# Fitting a minibinder to a lizard phosphatase

Greasy side chains, charged groups and exposed backbone lie close together at this site, so a binder must cover nonpolar surface while finding partners for the polar groups it takes out of water. The target is a protein-tyrosine-phosphatase from Anolis carolinensis, and the binder has 63 residues. Every structure and binding effect here is computed, not measured.

Target sequence: HFPCQKIKYCLKNYIIFAEELKSYGVQEIFVLCTRGELSKCRVPNLLAAYQDHGFIVHHHPIPDGEAPDFAQCSVILNELRSSLEYNRKTLIHCYGGLGRSCLIAACLLLQLFDSVSPQQALDSLRDLRGPGAIQTIKQYNYLHDFREILATHMLTEGLIARSISR

Starting binder: MSLIEKFKENIIIVDPLTEEEVEELEKNGYINKKNTKIFKLGDRYALMSIFSPDNKILKKLMK

Co-folded model of the target and the binder:
């Protein structure tokens, strides 16, 4: 309920939502849904609204039910770590609640804390969202293989870099 | 401030839900939980959540 922010006619409730996020002190927003999903939710201008309210917006579309490719995941996680280093309140936002935001948050836990197992990360997100927090077999397997995939990706980039420099 | 305290205080997850999903959460008592808020967003409802102080991993890591 926003007495001073009521929009009475063509309610663009993403403006109200953006104002509420500012009141909570949110500074950075990671948007994982596609522009097609934003249109289907009737918020096609959401990213622009976030930018107009002064949020730092990171748009990293991941198809529903999928996981990011590893280069994309590395970028997302680097940006999230930078936001945390600056102690910025950071929103991870997806569409449909089908596990993309939870997958990214779980991967962040695994990257930040070596003592956290994939199952522990999964359990903590299920405490937050219930059993639907990570719903697809692809997302489940991605999380459980995350550290091995990360190690292989870093080794492969090193081999490629050496090959190019020769 | 420790890295786990920064994570706990700063990471917020938002998922837009259908009306049917919201009704199921209301039926099961998840709306108005201290760590959950809900807002209208387009033709969906944005479920905004923070990590609970009772979260097992966060309790372990903060020790």
């Amino acid at each position: 309920h926003f007495p001073c922010q009521k929009i009475k006619y063509c309610l663009k409730n993403y403006i109200i939502f953006a104002e509420e996020l500012k009141s909570y002190g949110v500074q950075e927003i990671f948007v994982l849904c596609t522009r097609g999903e934003l249109s289907k939710c009737r918020v096609p201008n959401l990213l622009a609204a976030y930018q107009d309210h002064g949020f730092i917006v990171h748009h990293h579309p991941i198809p529903d039910g999928e996981a990011p490719d590893f280069a994309q995941c590395s970028v997302i996680l680097n940006e999230l770590r930078s936001s945390l280093e600056y102690n910025r309140k950071t929103l991870i936002h997806c569409y449909g609640g089908l596990g993309r935001s939870c997958l990214i948050a779980a991967c962040l836990l695994l990257q930040l804390f070596d003592s956290v197992s994939p199952q522990q990360a999964l359990d903590s997100l299920r405490d937050l969202r219930g059993p639907g927090a990570i719903q697809t077999i692809k997302q489940y397997n991605y999380l459980h293989d995350f550290r091995e995939i990360l190690a292989t990706h870093m080794l492969t980039e090193g081999l490629i870099a050496r090959s190019i420099s020769r | 401030m420790s890295l786990i305290e920064k994570f706990k205080e700063n990471i917020i997850i938002v998922d837009p839900l259908t009306e049917e999903e919201v009704e199921e959460l209301e039926k099961n008592g998840y709306i108005n939980k201290k760590n959950t808020k809900i807002f209208k967003l387009g033709d969906r409802y944005a479920l905004m959540s923070i990590f609970s102080p009772d979260n097992k991993i966060l309790k372990k890591l903060m020790k």

Replacements are always in the binder. Each mutant is made from and compared with the reference, the best design so far.

## Trial 1

Q: What do L3A, N35M, L41F and L61F do together?

A: They are predicted to weaken binding. In the first helix, A3 keeps target F113 but no longer reaches L112. In the second strand, L41 nestles among target Y14, F17, V43 and L46, whereas F41 holds only F17. F61 trades target F113 for S115, and position 35 makes no steady contact either way. Thinner nonpolar packing is a likely cause.

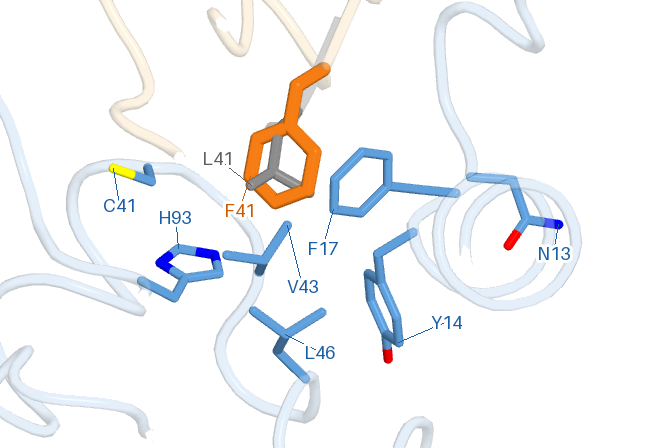
L41F near target Y14, F17, V43 and L46, with the old side chain gray, the new one orange and target residues blue. In every panel, a dashed line is a polar contact in that particular model; the description keeps to bonds found in a majority of the models.

## Trial 2

Q: How does L3I with V14E fare?

A: This mutant underperforms in silico. In the first strand, V14 packs against target F17, L91 and H93. In a shifted pose, E14 gives up that packing and the backbone bond to target C94, and forms a salt bridge with target R129 while binder D15 loses its own. I3 swaps target F113 for L84. A carboxylate probably suits the largely nonpolar pocket poorly.

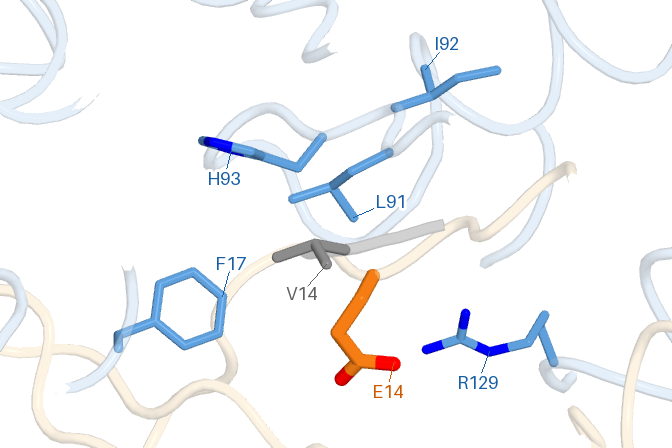
V14E with target F17, L91, H93 and R129.

## Trial 3

Q: What follows from V14N and G42L?

A: They are expected to reduce affinity sharply. No reliable pose emerges, so the new contacts are unknown. Asparagine puts a polar amide where valine meets target F17 and L91, and leucine adds bulk to a loop skirting target C41 and R42. Either could be responsible.

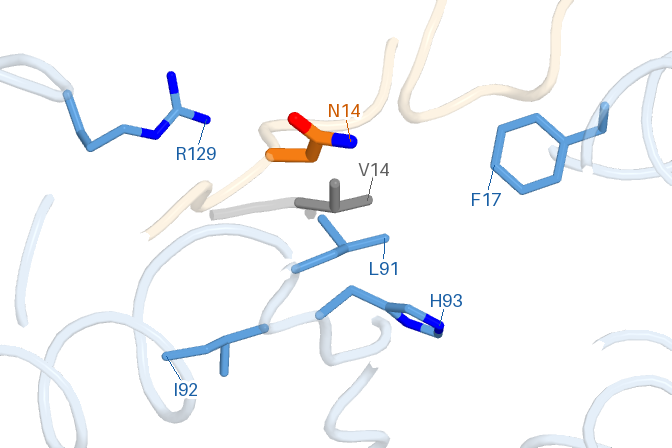
V14N with target F17, L91, I92 and H93.

## Trial 4

Q: What is the effect of E21V plus L41A?

A: The pair is predicted to impair binding severely. Position 21 has no steady target contact before or after. A41 loses leucine's whole cluster and touches only target I16, while binder F39 comes off target F17. Alanine seems too short to fill this hollow.

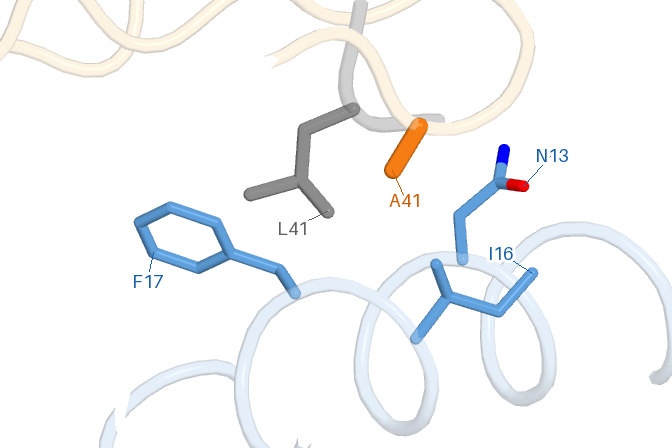
L41A near target N13, I16 and F17, with the old binder laid onto the new pose.

## Trial 5

Q: How do L3I and I4L compare with the reference?

A: Predicted binding is essentially unchanged, and the reference stays. I3 keeps target L112 and F113 and adds L84, while L4 rests on F113 as isoleucine does. Exchanging these isomers preserves size and greasiness, which may explain the tie.

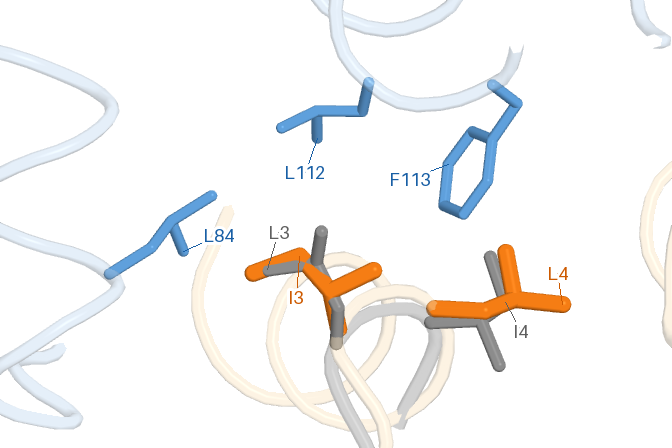
L3I and I4L with target L84, L112 and F113.

## Trial 6

Q: What happens with P16R and K37T?

A: The mutant underperforms badly in silico, and its pose cannot be trusted. In the reference, P16 lies against target H93, C94 and Y95 and bonds to the G96 backbone, while K37 lies on target Y24. A long, charged arginine may crowd the first spot, and threonine may fall short of the second.

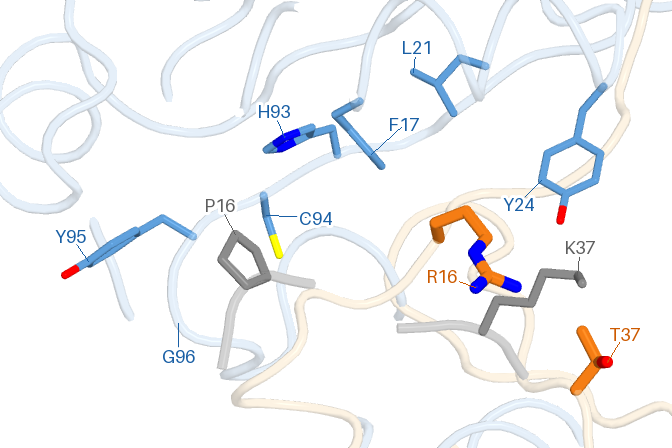
P16R and K37T laid onto the earlier design's pose, with target Y24, H93, C94, Y95 and G96.

## Trial 7

Q: What comes of L3M, I13R, N35V and L61Q?

A: Together they are expected to reduce affinity. I13 packs on target L128 and bonds through its backbone to R129, but R13 only grazes its surroundings, and binder D15 loses its hydrogen bond to target S101. M3 and Q61 both leave target F113. New hydrogen bonds, from Q61 to target S115 and from the V35 backbone to target K6, apparently do not compensate.

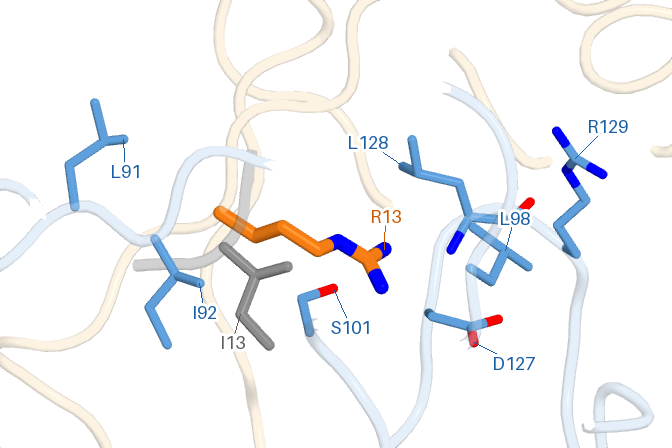
I13R among target I92, S101, L128 and R129.

## Trial 8

Q: Where do I12L and S49G leave the design?

A: It performs about equally in silico, so neither replacement is kept. L12 preserves the backbone pairing with target T90 and I92 and adds packing on Y24. G49 gives up serine's hydrogen bond to target R129 and its contact with L128. The changes may offset each other, or both may matter little.

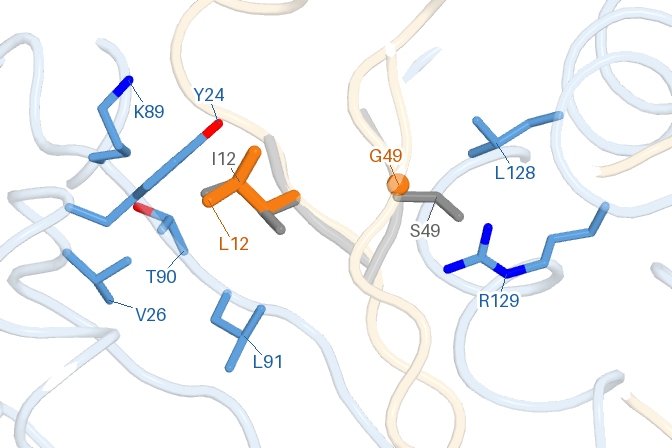
I12L and S49G with target Y24, K89, L91, L128 and R129.

## Trial 9

Q: What does L3I do alongside L17V?

A: The combination is predicted to improve binding and becomes the reference. I3 covers target L112 and F113, as leucine does. L17 merely brushes target G97, and V17 has no steady partner. These contacts do not explain the gain, although valine's general preference for strands could contribute.

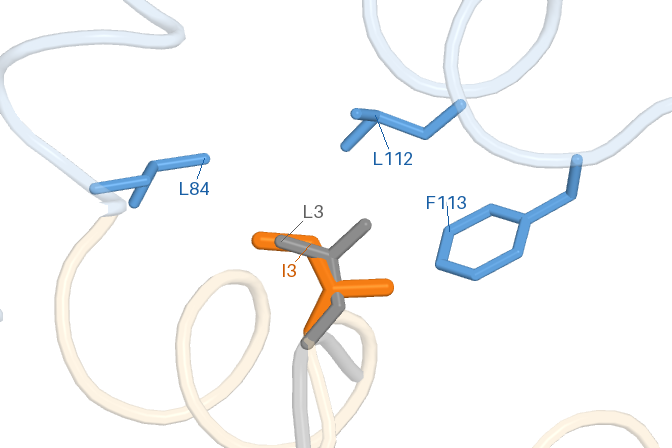
L3I beside target L84, L112 and F113.

## Trial 10

Q: What results from Y30E and L41F?

A: Binding is predicted to weaken. The loop residue Y30 packs on target G130 and P131, which E30 hardly reaches. This time F41 keeps leucine's partners and adds target Y95, but binder R44 loses its hydrogen bond to that tyrosine. The cost could come from removing the ring at 30 or from the larger residue at 41 disturbing its neighbours.

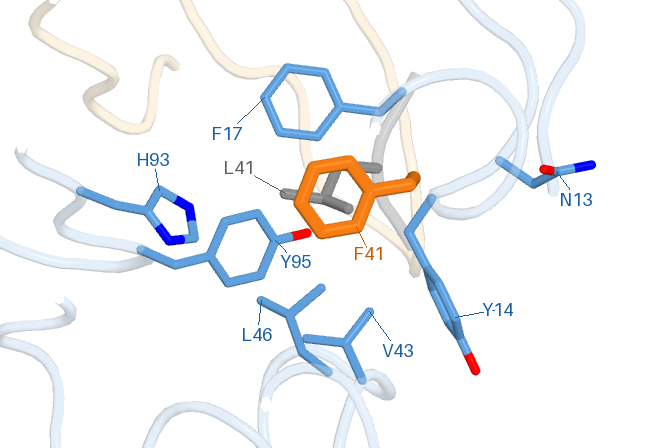
L41F among target Y14, F17, V43, L46 and Y95.

## Trial 11

Q: How does the design respond to P16I and I50R?

A: The mutant outperforms the reference in silico and replaces it. I16 retains target H93, Y95 and the G96 backbone bond, trades C41 for Y14, and adds a backbone bond to C94. Unlike proline, isoleucine has an amide hydrogen to donate, which may help extend the strand pairing. R50 replaces a residue barely in contact and sits near the like charge of target K89, offering no obvious benefit.

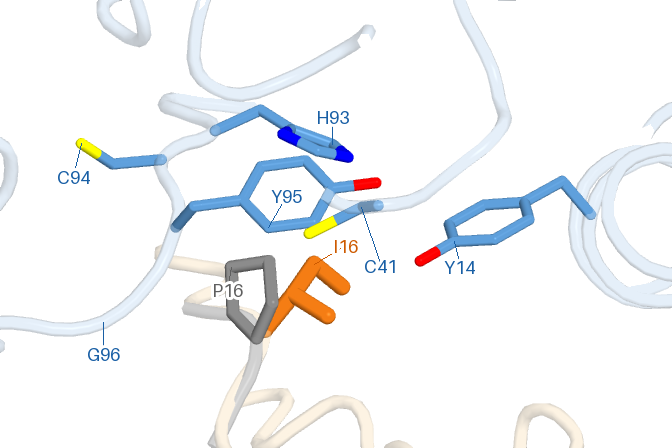
P16I with target Y14, H93, C94, Y95 and G96.

## Trial 12

Q: What do I4K, I13Y, V14L and I16G do as a set?

A: They are expected to enhance affinity, and all are carried forward. The pose shifts. Y13 packs on target I92, A105 and L128, where isoleucine offers only a backbone bond to R129. L14 keeps target F17 and L91 and adds H93 and Y95. K4 stays on target F113, while G16 gives up isoleucine's packing and backbone bonds. Fuller nonpolar filling at 13 and 14 plausibly outweighs that loss, though no replacement is tested alone.

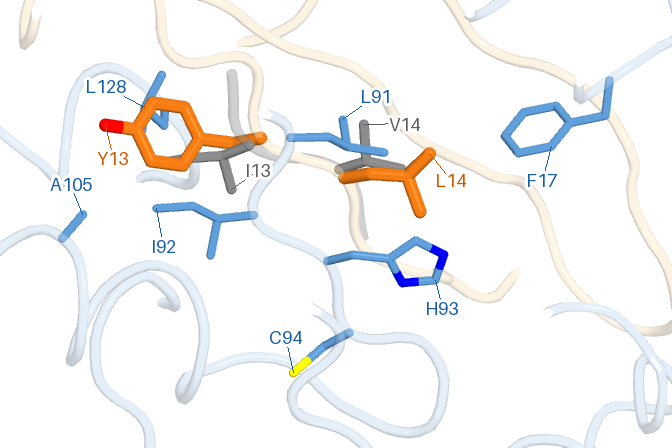
V14L and I13Y with target F17, L91, I92, H93, A105 and L128.

## Trial 13

Q: What is the outcome of K33W with I57Y?

A: These replacements are predicted to impair binding. W33 packs on target K6, which lysine only skims. In the last helix, Y57 keeps target D123 and S124 and adds D127. However, binder I3 loses target R81, and binder K6 loses its bond to the target L84 backbone. The added rings may be unsettling the first helix indirectly.

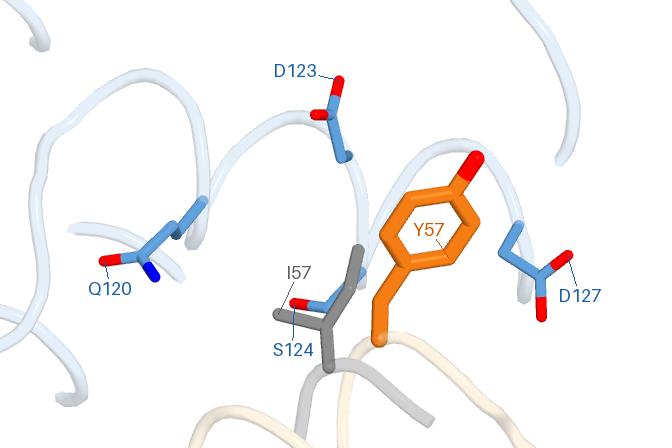
I57Y near target D123, S124 and D127.

## Trial 14

Q: How do K4H and I38M fare?

A: A large drop in affinity is expected. H4 keeps target F113 and adds packing and a hydrogen bond at L112, but M38 loses isoleucine's hold on target I7. Binder D15 also loses target S101, and binder K6 its bond to target L84. These scattered losses may contribute, though they do not clearly account for so steep a fall.

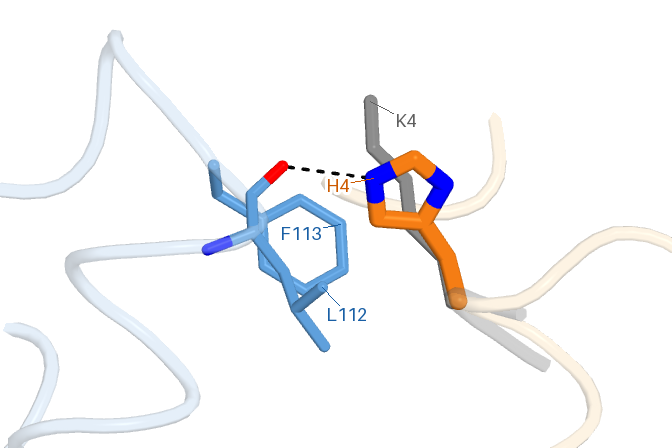
K4H beside target L112 and F113.

## Trial 15

Q: What follows from I3V and I11P?

A: The mutant falls far short of the reference in silico. V3 keeps most of isoleucine's partners, losing target E85. I11 packs on target L84 and I92, whereas P11 has no steady contact. The pose shifts, and binder N10 loses its backbone bond to target T90. Proline's constrained backbone probably distorts the start of the pairing strand.

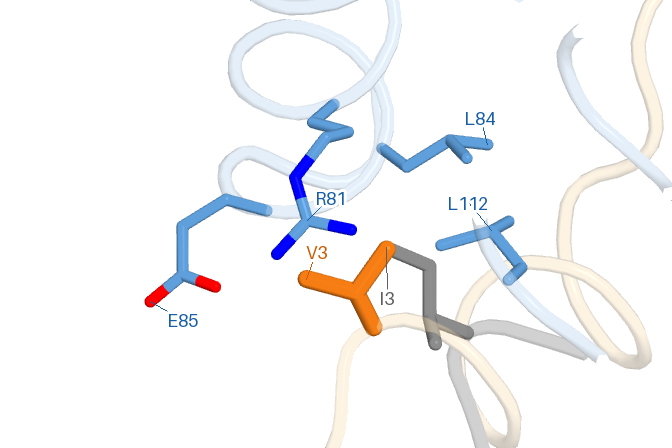
I3V with target R81, L84, E85 and L112.

## Trial 16

Q: What do E9K, E26L, K37R and S52G do?

A: They are predicted to weaken binding greatly. R37 still lies on target Y24 but lacks lysine's hydrogen bond. L26 loses target F2, and G52 loses a backbone bond to target D127. Position 9 stays marginal, though it now carries a positive charge near target K89. Binder I11 and Y13 also come off target I92, so several losses may be adding up.

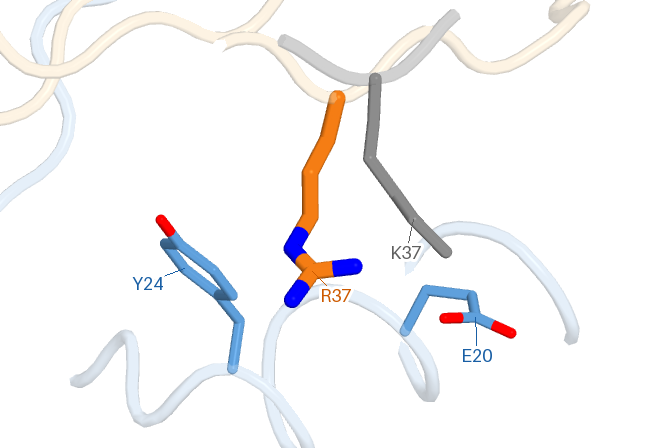
K37R near target E20 and Y24.

## Trial 17

Q: What happens with N10H and M48L?

A: This mutant underperforms by a wide margin in silico and adopts a different pose. N10 hydrogen-bonds to target N87 and pairs with the T90 backbone, while H10 ends up at C94, Y95 and G96. In the third strand, M48 packs on target L21 and Y24, but L48 lands on L109. The new contacts reflect relocation, suggesting that one or both original residues help position the binder.

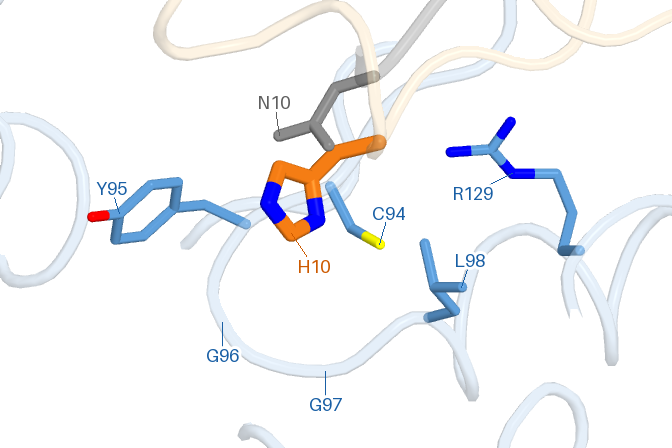
N10H near target C94, Y95 and G96, with the old binder laid onto the new pose.

## The best design and what this target wants

The mutant from trial 12 is the best overall, far outperforming the start in silico with a confidently modelled interface. It carries L3I, I4K, I13Y, V14L, P16G, L17V and I50R.

Final binder: MSIKEKFKENIIYLDGVTEEEVEELEKNGYINKKNTKIFKLGDRYALMSRFSPDNKILKKLMK

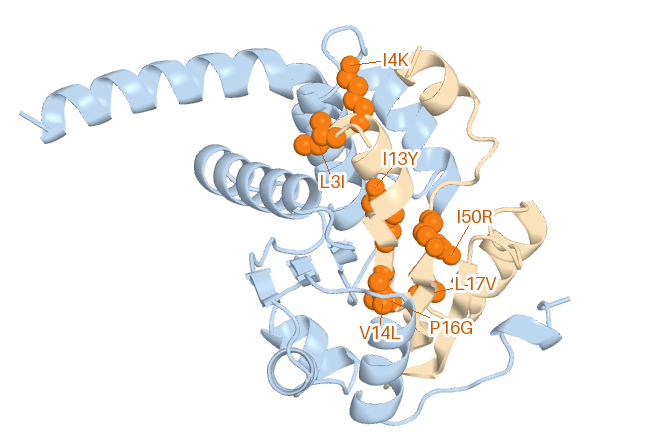
The final complex, with the target pale blue, the binder pale orange and side chains that differ from the start as orange spheres.

The predictions favor a binder whose residues 10 to 14 pair with the target backbone from T90 to C94. Along this stretch they favor asparagine at 10, aliphatic residues at 11 and 12, tyrosine at 13 against target I92, A105 and L128, and leucine at 14 against target F17 and L91. Binder D15 supplies polar contacts to target S101 and R129. Position 16 accommodates isoleucine or glycine.

On one flank, the favored designs place I3 and F7 on the target helices around L84, L108 and L112. On the other, they keep L41 among target F17, V43 and L46, with K37 and M48 on target Y24.

Because replacements come in groups, the cautions are inferences. The predictions disfavor proline at 11, arginine at 13 or 16, polar residues at 14, and alanine or phenylalanine at 41. Extra peripheral contacts appear to be worth little when the central strand or first helix loses its grip.